# Swapping residues in a minibinder against an ArsR/SmtB regulator

The target, an ArsR/SmtB family metalloregulator transcription factor from Gammaproteobacteria: MNVINFYKLLSDPSRLKILLLLQQEELCVCELMHALEESQPKVSRNLSELKKGKLVIDRKSAQWVFYKLNPDLESWIKNVITETGKFNSQLTSTPLSRLDKMENRPNKF

The starting binder, 86 residues long: MKIELEKVSEEGDYVIFKLTIDGDPNSAIGVQHKYGFGGDYDVDDYELLTDFEKVDGQYVSTFKVNKKFEKEVLKKIEEAKEKLNQ

The binder's first helix lies against the target's helical residues Val29, Cys30 and Ser44 and its strand-and-loop stretch from Lys60 to Tyr67. Structures and effects on binding are all computed, with none measured in the laboratory.

Each variant is built on and compared with the incumbent, the best design so far. Residues are the binder's unless marked as the target's.

## 1. Ser27Leu/Ile29Asn/Val43Ala

Ser27 hydrogen-bonds to target Gln63, Ile29 rests on target Cys30 and Met33, and Val43 meets target Arg45. Does this variant at least match the incumbent?

Prediction: No, it falls far short. Its placement is uncertain, so lost polar and hydrophobic contacts are only a possible cause.

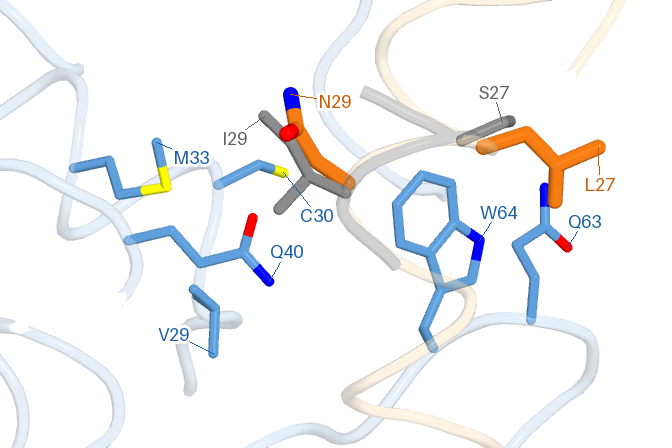
Ser27Leu/Ile29Asn overlaid on the earlier pose, with old side chains gray, new ones orange, and target residues, including Cys30, Met33 and Gln63, blue. Here and below, any dashes link polar atoms that lie close in one sampled model; the text counts only contacts that most of the models share.

## 2. Leu48Trp

Leu48, on the third strand, touches target Gln40 and Pro41. What affinity change is expected?

Prediction: A decrease. No reliable binding pose emerges; the indole may be too bulky here.

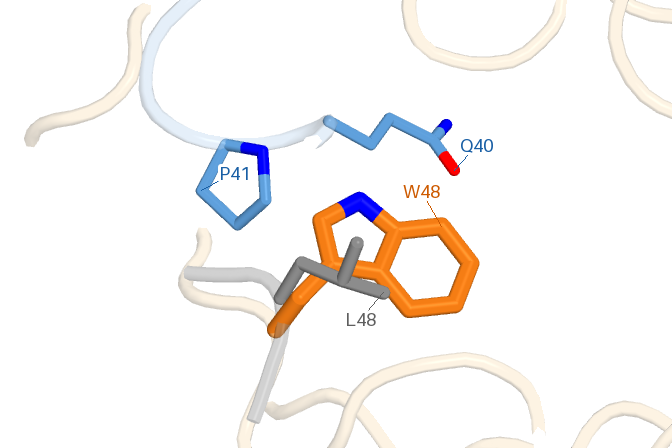
Leu48Trp overlaid on the earlier pose beside target Gln40 and Pro41.

## 3. Lys34Arg/Lys83Leu

Lys34 touches target Lys60, Gln63 and Val65 and bonds to target Ala62's backbone; Lys83, on the second helix, has no steady partner. Does the binder become less sticky?

Prediction: No, stickier, and both swaps are kept. Arg34 preserves those contacts, Leu83 reaches target Ala62, and Tyr35 gains a hydrogen bond to that alanine's backbone. Leucine plausibly suits the methyl group, though neither swap is tested alone.

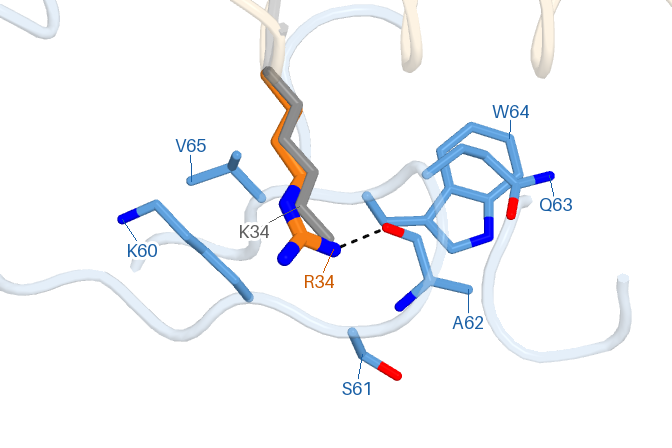
Lys34Arg beside target Lys60 through Val65.

## 4. Tyr46Ala

Tyr46, on the third strand, makes no lasting target contact. Would this variant bind better or worse?

Prediction: Far better, and it becomes the incumbent. Ala46 also stays off the target, but Val31 now touches target Gln63, Phe37 meets target Pro41, and Asp42 bonds to target Ser48. Removing the ring may let the binder settle differently.

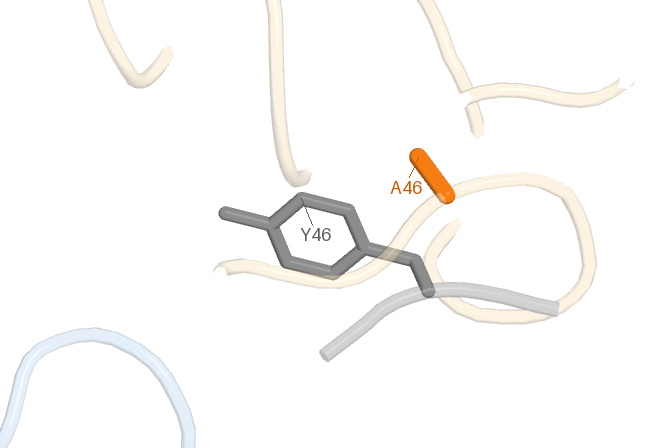
Tyr46Ala, with no target residue near enough to draw.

## 5. Asn26Ile

Asn26, on the first helix, touches target Cys30 and bonds to the backbone of target Glu103 and Asn104. Is this variant at least as good?

Prediction: No, it is far weaker. Ile26 lies against target Cys30, Trp64 and Asn104, but its side chain cannot hydrogen-bond, the likely cost.

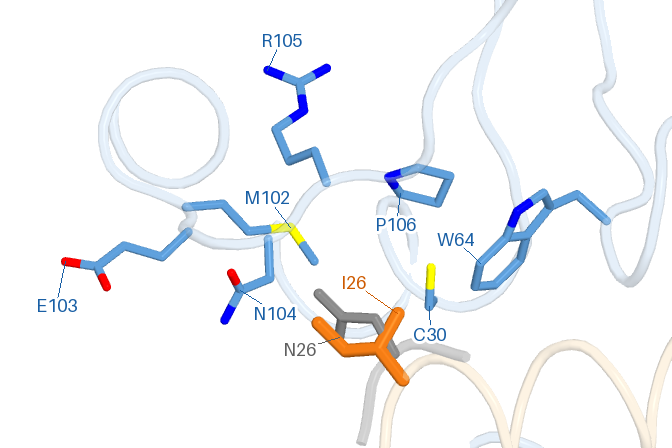
Asn26Ile among target Cys30, Trp64, Glu103 and Asn104.

## 6. Tyr35Ile

Tyr35, on the first helix, bonds to target Ala62's backbone. How should affinity change?

Prediction: It drops sharply. Ile35 has no steady partner, probably because it lacks tyrosine's reach and hydroxyl.

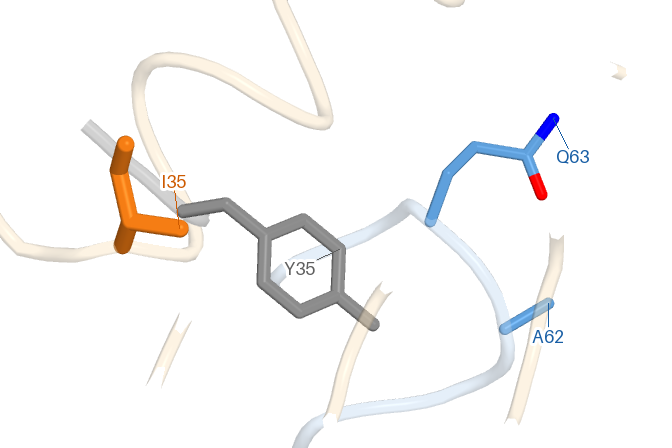
Tyr35Ile near target Ala62 and Gln63.

## 7. Ser27Thr/Glu82Lys

Ser27 bonds to target Gln63, while Glu82, on the second helix, lies outside the interface. Is stickiness lost?

Prediction: Yes, a great deal. Thr27 keeps the bond and Lys82 finds no partner. Met1 and Val31 leave target Gln63, but the contacts do not clearly explain so large a loss.

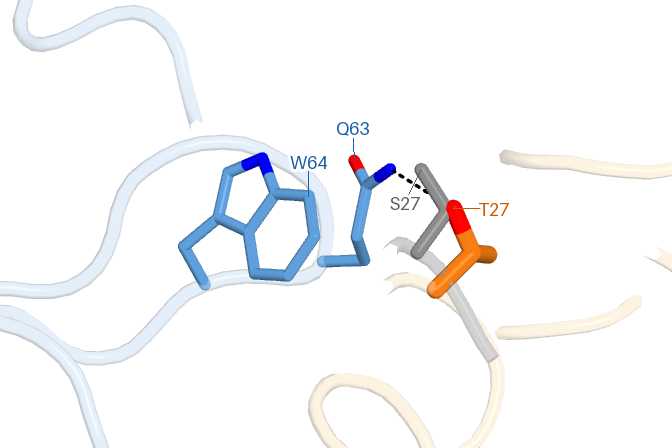
Ser27Thr beside target Gln63 and Trp64.

## 8. Tyr35Ile/Asp42Tyr/Leu48Tyr

Tyr35 bonds to target Ala62, and Leu48 touches target Gln40 and Pro41. Loop residue Asp42 bonds to target Ser48 and forms a salt bridge with target Lys52. Would binding improve or worsen?

Prediction: It worsens greatly. Tyr48 gains a bond to target Gln40, but Ile35 and Tyr42 disengage. Tyr35Ile is costly alone, so the other swaps are hard to judge.

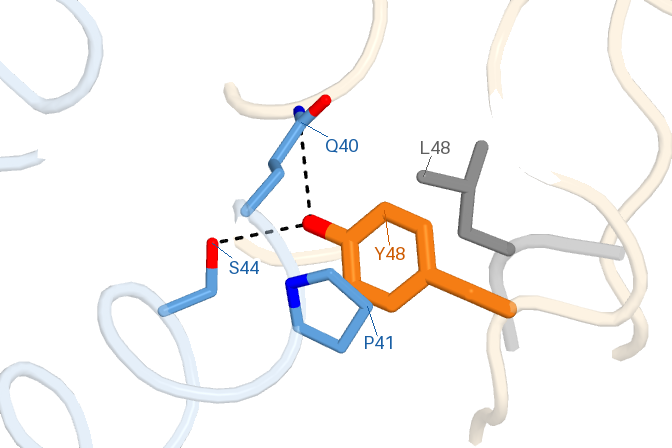
Leu48Tyr beside target Gln40, Pro41 and Ser44.

## 9. Tyr35His/Asp42Val

Tyr35 holds target Ala62, and Asp42 holds target Ser48 and Lys52. Does this variant measure up to the incumbent?

Prediction: No, it misses by a wide margin. Neither new residue keeps a steady contact. Histidine may be too short, and valine has no charge to offer the lysine.

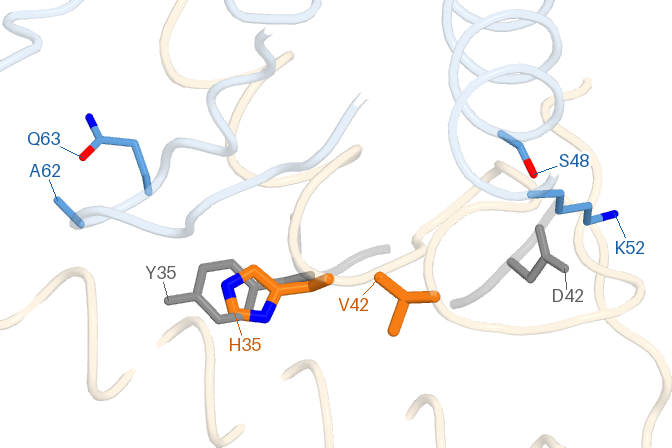
Tyr35His/Asp42Val with target Ser48, Lys52, Ala62 and Gln63.

## 10. Gln32Glu

Gln32, on the first helix, only grazes target Gln40. What is the expected affinity change?

Prediction: A decrease. Glu32 bonds to target Gln40, but Asn26 loses its bond to target Glu103. Stripping water from the new charge may cost more than its bond returns.

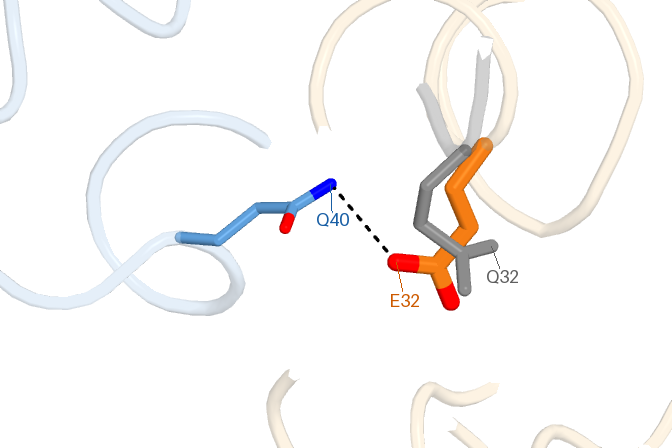
Gln32Glu beside target Gln40.

## 11. Gln32His/Asp42Leu/Leu83Tyr

Gln32 brushes target Gln40, Asp42 engages target Ser48 and Lys52, and Leu83 rests on target Ala62. Does the binder become less sticky?

Prediction: Yes, much less. His32 bonds to target Gln40 and Tyr83 stays on target Ala62, but Leu42 has no partner. The missing salt bridge is a plausible but unisolated cause.

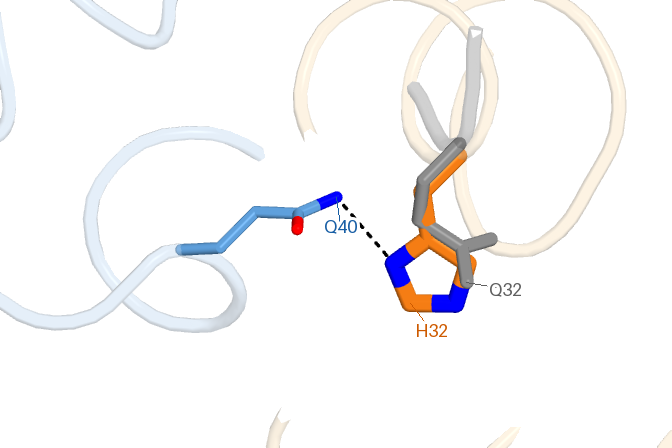
Gln32His beside target Gln40.

## 12. Gly39Ser/Val43Pro/Leu48Ile

In the loop, Gly39 currently has no steady contact and Val43 touches target Arg45 and Ser48. Leu48 meets target Gln40 and Pro41. Would this variant bind better or worse?

Prediction: Better, and all three swaps carry forward. Ser39 touches target Val65 and bonds through its own backbone to target Lys51. Pro43 adds target Glu49 and Lys52 to valine's contacts, and Ile48 keeps leucine's partners. A stiffer, closer-fitting loop may help, though no single swap can be credited.

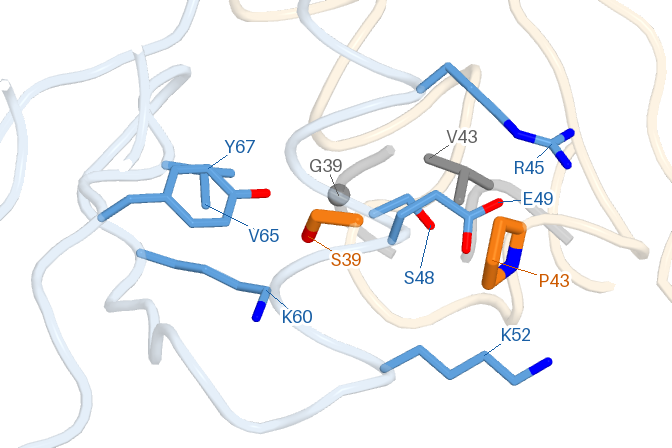
Gly39Ser/Val43Pro near target Arg45, Glu49, Lys52 and Val65, with the old binder overlaid on the new pose.

## 13. Ser9Lys/Ser27Thr

Ser9, on the first strand, is off the interface; Ser27 touches and bonds to target Gln63. Does this variant clear the incumbent's bar?

Prediction: No, it falls short. Lys9 finds no partner, and Thr27 touches target Gln63 without the bond, which may explain the loss.

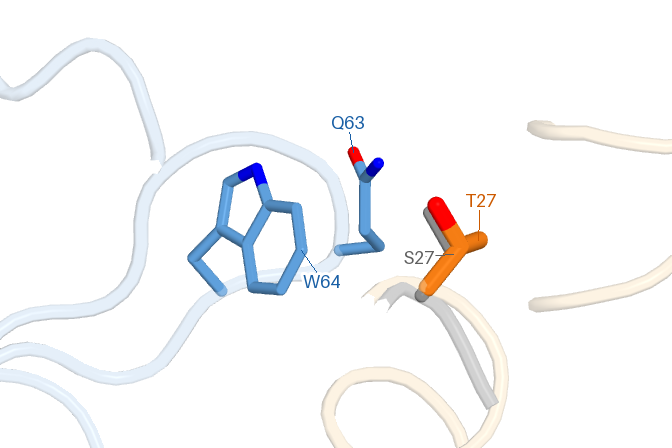
Ser27Thr with target Gln63 and Trp64.

## 14. Ser27Thr/His33Glu

Ser27 bonds to target Gln63. His33, on the same helix, touches target Val29 and Val65 and bonds to target Ser44 and Tyr67. How should affinity change?

Prediction: It decreases. Thr27 loses its bond, while Glu33 bonds to target Gln40 and Ser44 but leaves target Val65 and Tyr67. A carboxylate probably fills this partly hydrophobic spot less well, though either swap could be responsible.

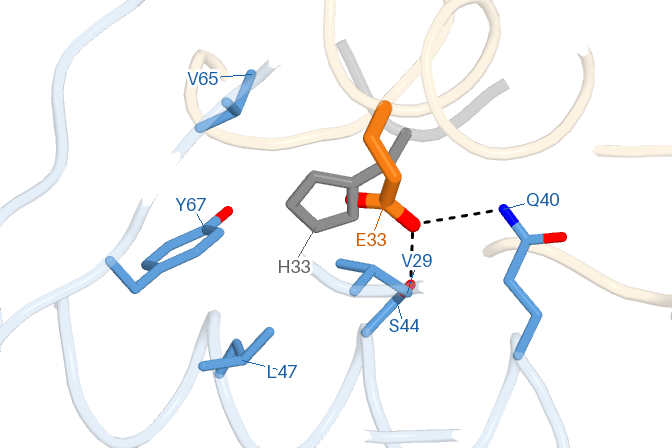
His33Glu among target Val29, Gln40, Ser44, Val65 and Tyr67.

## 15. Ser27Thr

Ser27, bonded to target Gln63, now changes alone. Is the binder less sticky?

Prediction: Yes, less sticky. Thr27 merely skims target Gln63 and Trp64. Since the bond survives in variant 7, the extra methyl may act by disturbing how the helix sits.

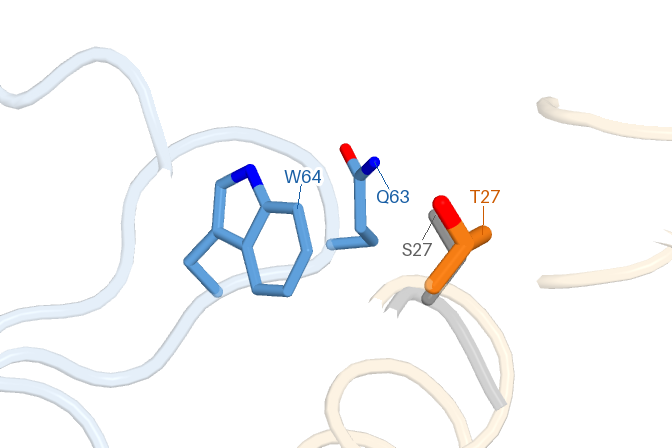
Ser27Thr near target Gln63 and Trp64.

## 16. Asn26Ile/Ser27Thr/Asn85Ser

Asn26 touches target Cys30 and Trp64 and bonds to target Asn104's backbone. Ser27 bonds to target Gln63, and Asn85, near the chain's end, has no partner. Would binding be better or worse?

Prediction: Far worse. Ile26 extends to target Met102 and Pro106, and Ser85 stays free. The hydrogen bonds at positions 26 and 27 vanish, and wider contact apparently cannot replace them.

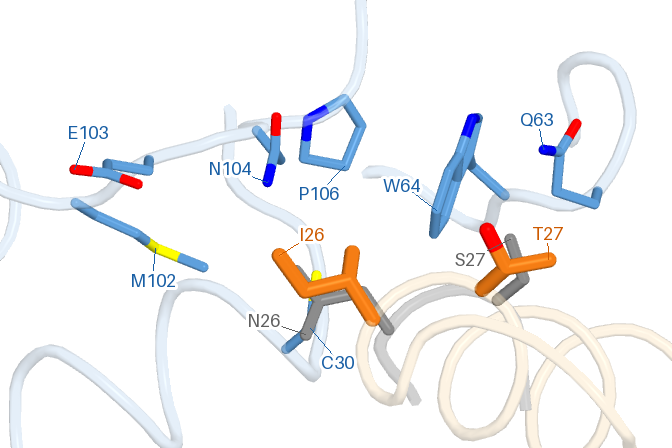
Asn26Ile/Ser27Thr among target Cys30, Gln63, Trp64, Met102 and Asn104.

## 17. Phe37Leu

Phe37, on the first helix, leans on target Ser48. Does this variant at least equal the incumbent?

Prediction: No, it falls far short. Leu37 loses the contact, and Asp40 loses its salt bridge to target Lys51. The ring may brace the adjoining loop.

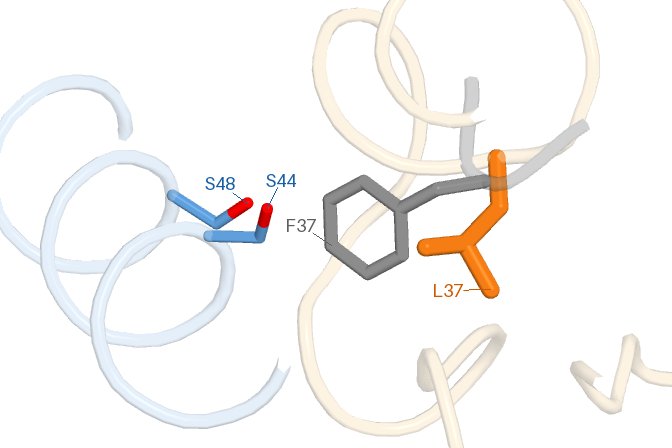
Phe37Leu near target Ser44 and Ser48.

## 18. Asn26Tyr/His33Phe/Asp42Trp

Asn26 bonds to target Asn104, His33 bonds to target Ser44 and Tyr67, and Asp42 pairs with target Lys52. What affinity change is expected?

Prediction: A large decrease. Tyr26 lies along target Cys30, Trp64, Met102 and Asn104, Phe33 touches target Val29, Gln40 and Ser44, and Trp42 disengages. All those polar links disappear, the likely reason.

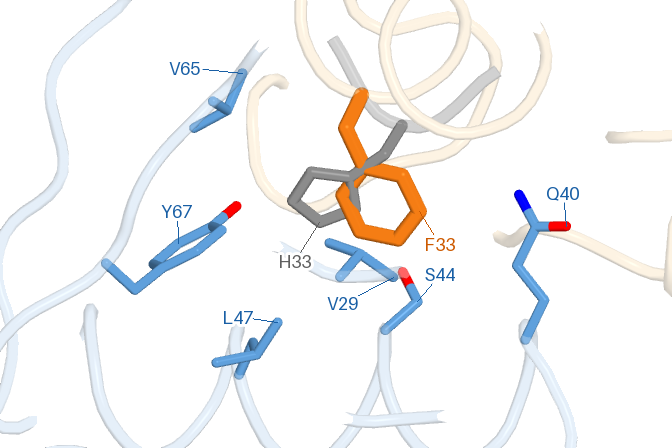
His33Phe among target Val29, Gln40, Ser44 and Tyr67.

## 19. Gly30Phe/Leu84Val

Gly30, on the first helix, grazes target Gln63 and Trp64; Leu84, on the second, touches target Gln63. Does the binder lose stickiness?

Prediction: Yes, a great deal. Phe30 meets target Cys28, Cys30 and Trp64, Val84 loses contact, and Asn26 and Ser27 lose their hydrogen bonds. The ring may wedge the helix away, although the shorter valine could contribute.

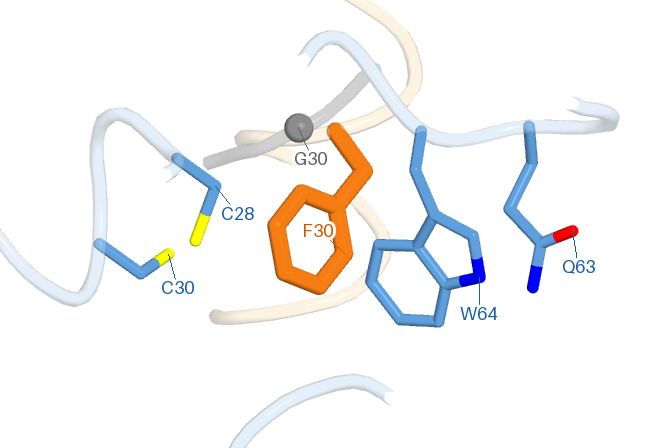
Gly30Phe among target Cys28, Cys30, Gln63 and Trp64.

## Which design comes out best?

Variant 12, carrying Lys34Arg/Gly39Ser/Val43Pro/Tyr46Ala/Leu48Ile/Lys83Leu, has a confidently modelled interface and is predicted to bind far better than the start.

Its sequence: MKIELEKVSEEGDYVIFKLTIDGDPNSAIGVQHRYGFGSDYDPDDAEILTDFEKVDGQYVSTFKVNKKFEKEVLKKIEEAKELLNQ

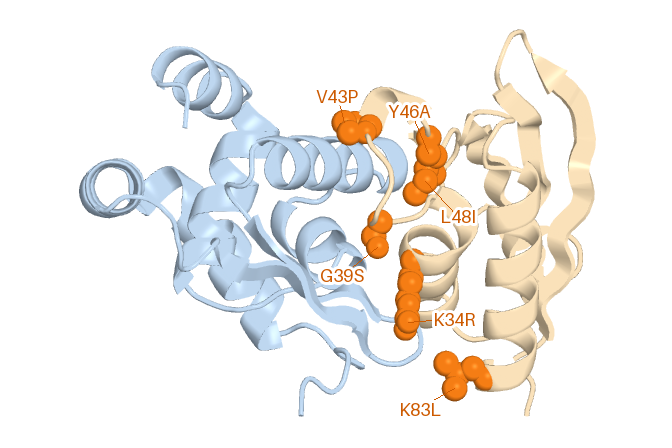
The final complex, with the target pale blue, the binder pale orange, and side chains that differ from the start as orange spheres.

## What does this target want from a binder?

The predictions favor a first helix with well-placed polar groups: Asn26 for target Asn104's backbone, a small Ser27 for target Gln63, His33 for target Ser44 and Tyr67, and Arg34 and Tyr35 for target Ala62's backbone. Hydrophobic Ile29, tiny Gly30 and aromatic Phe37 complete that face.

In the loop, the favored design sets acidic Asp40, Asp42 and Asp44 against the target's basic Lys51, Lys60, Lys52 and Arg45, with Ser39 and Pro43 fitting alongside. It has a small residue at 46, an aliphatic one at 48, and leucines at 83 and 84 against target Ala62 and Gln63.

The predictions argue against isoleucine at 26 or 35, threonine at 27, glutamate at 32, leucine at 37 and tryptophan at 48. Combined swaps also caution against bulk at 30 and against removing the acid at 42. Extra contact area is generally disfavored when it costs an existing hydrogen bond or salt bridge.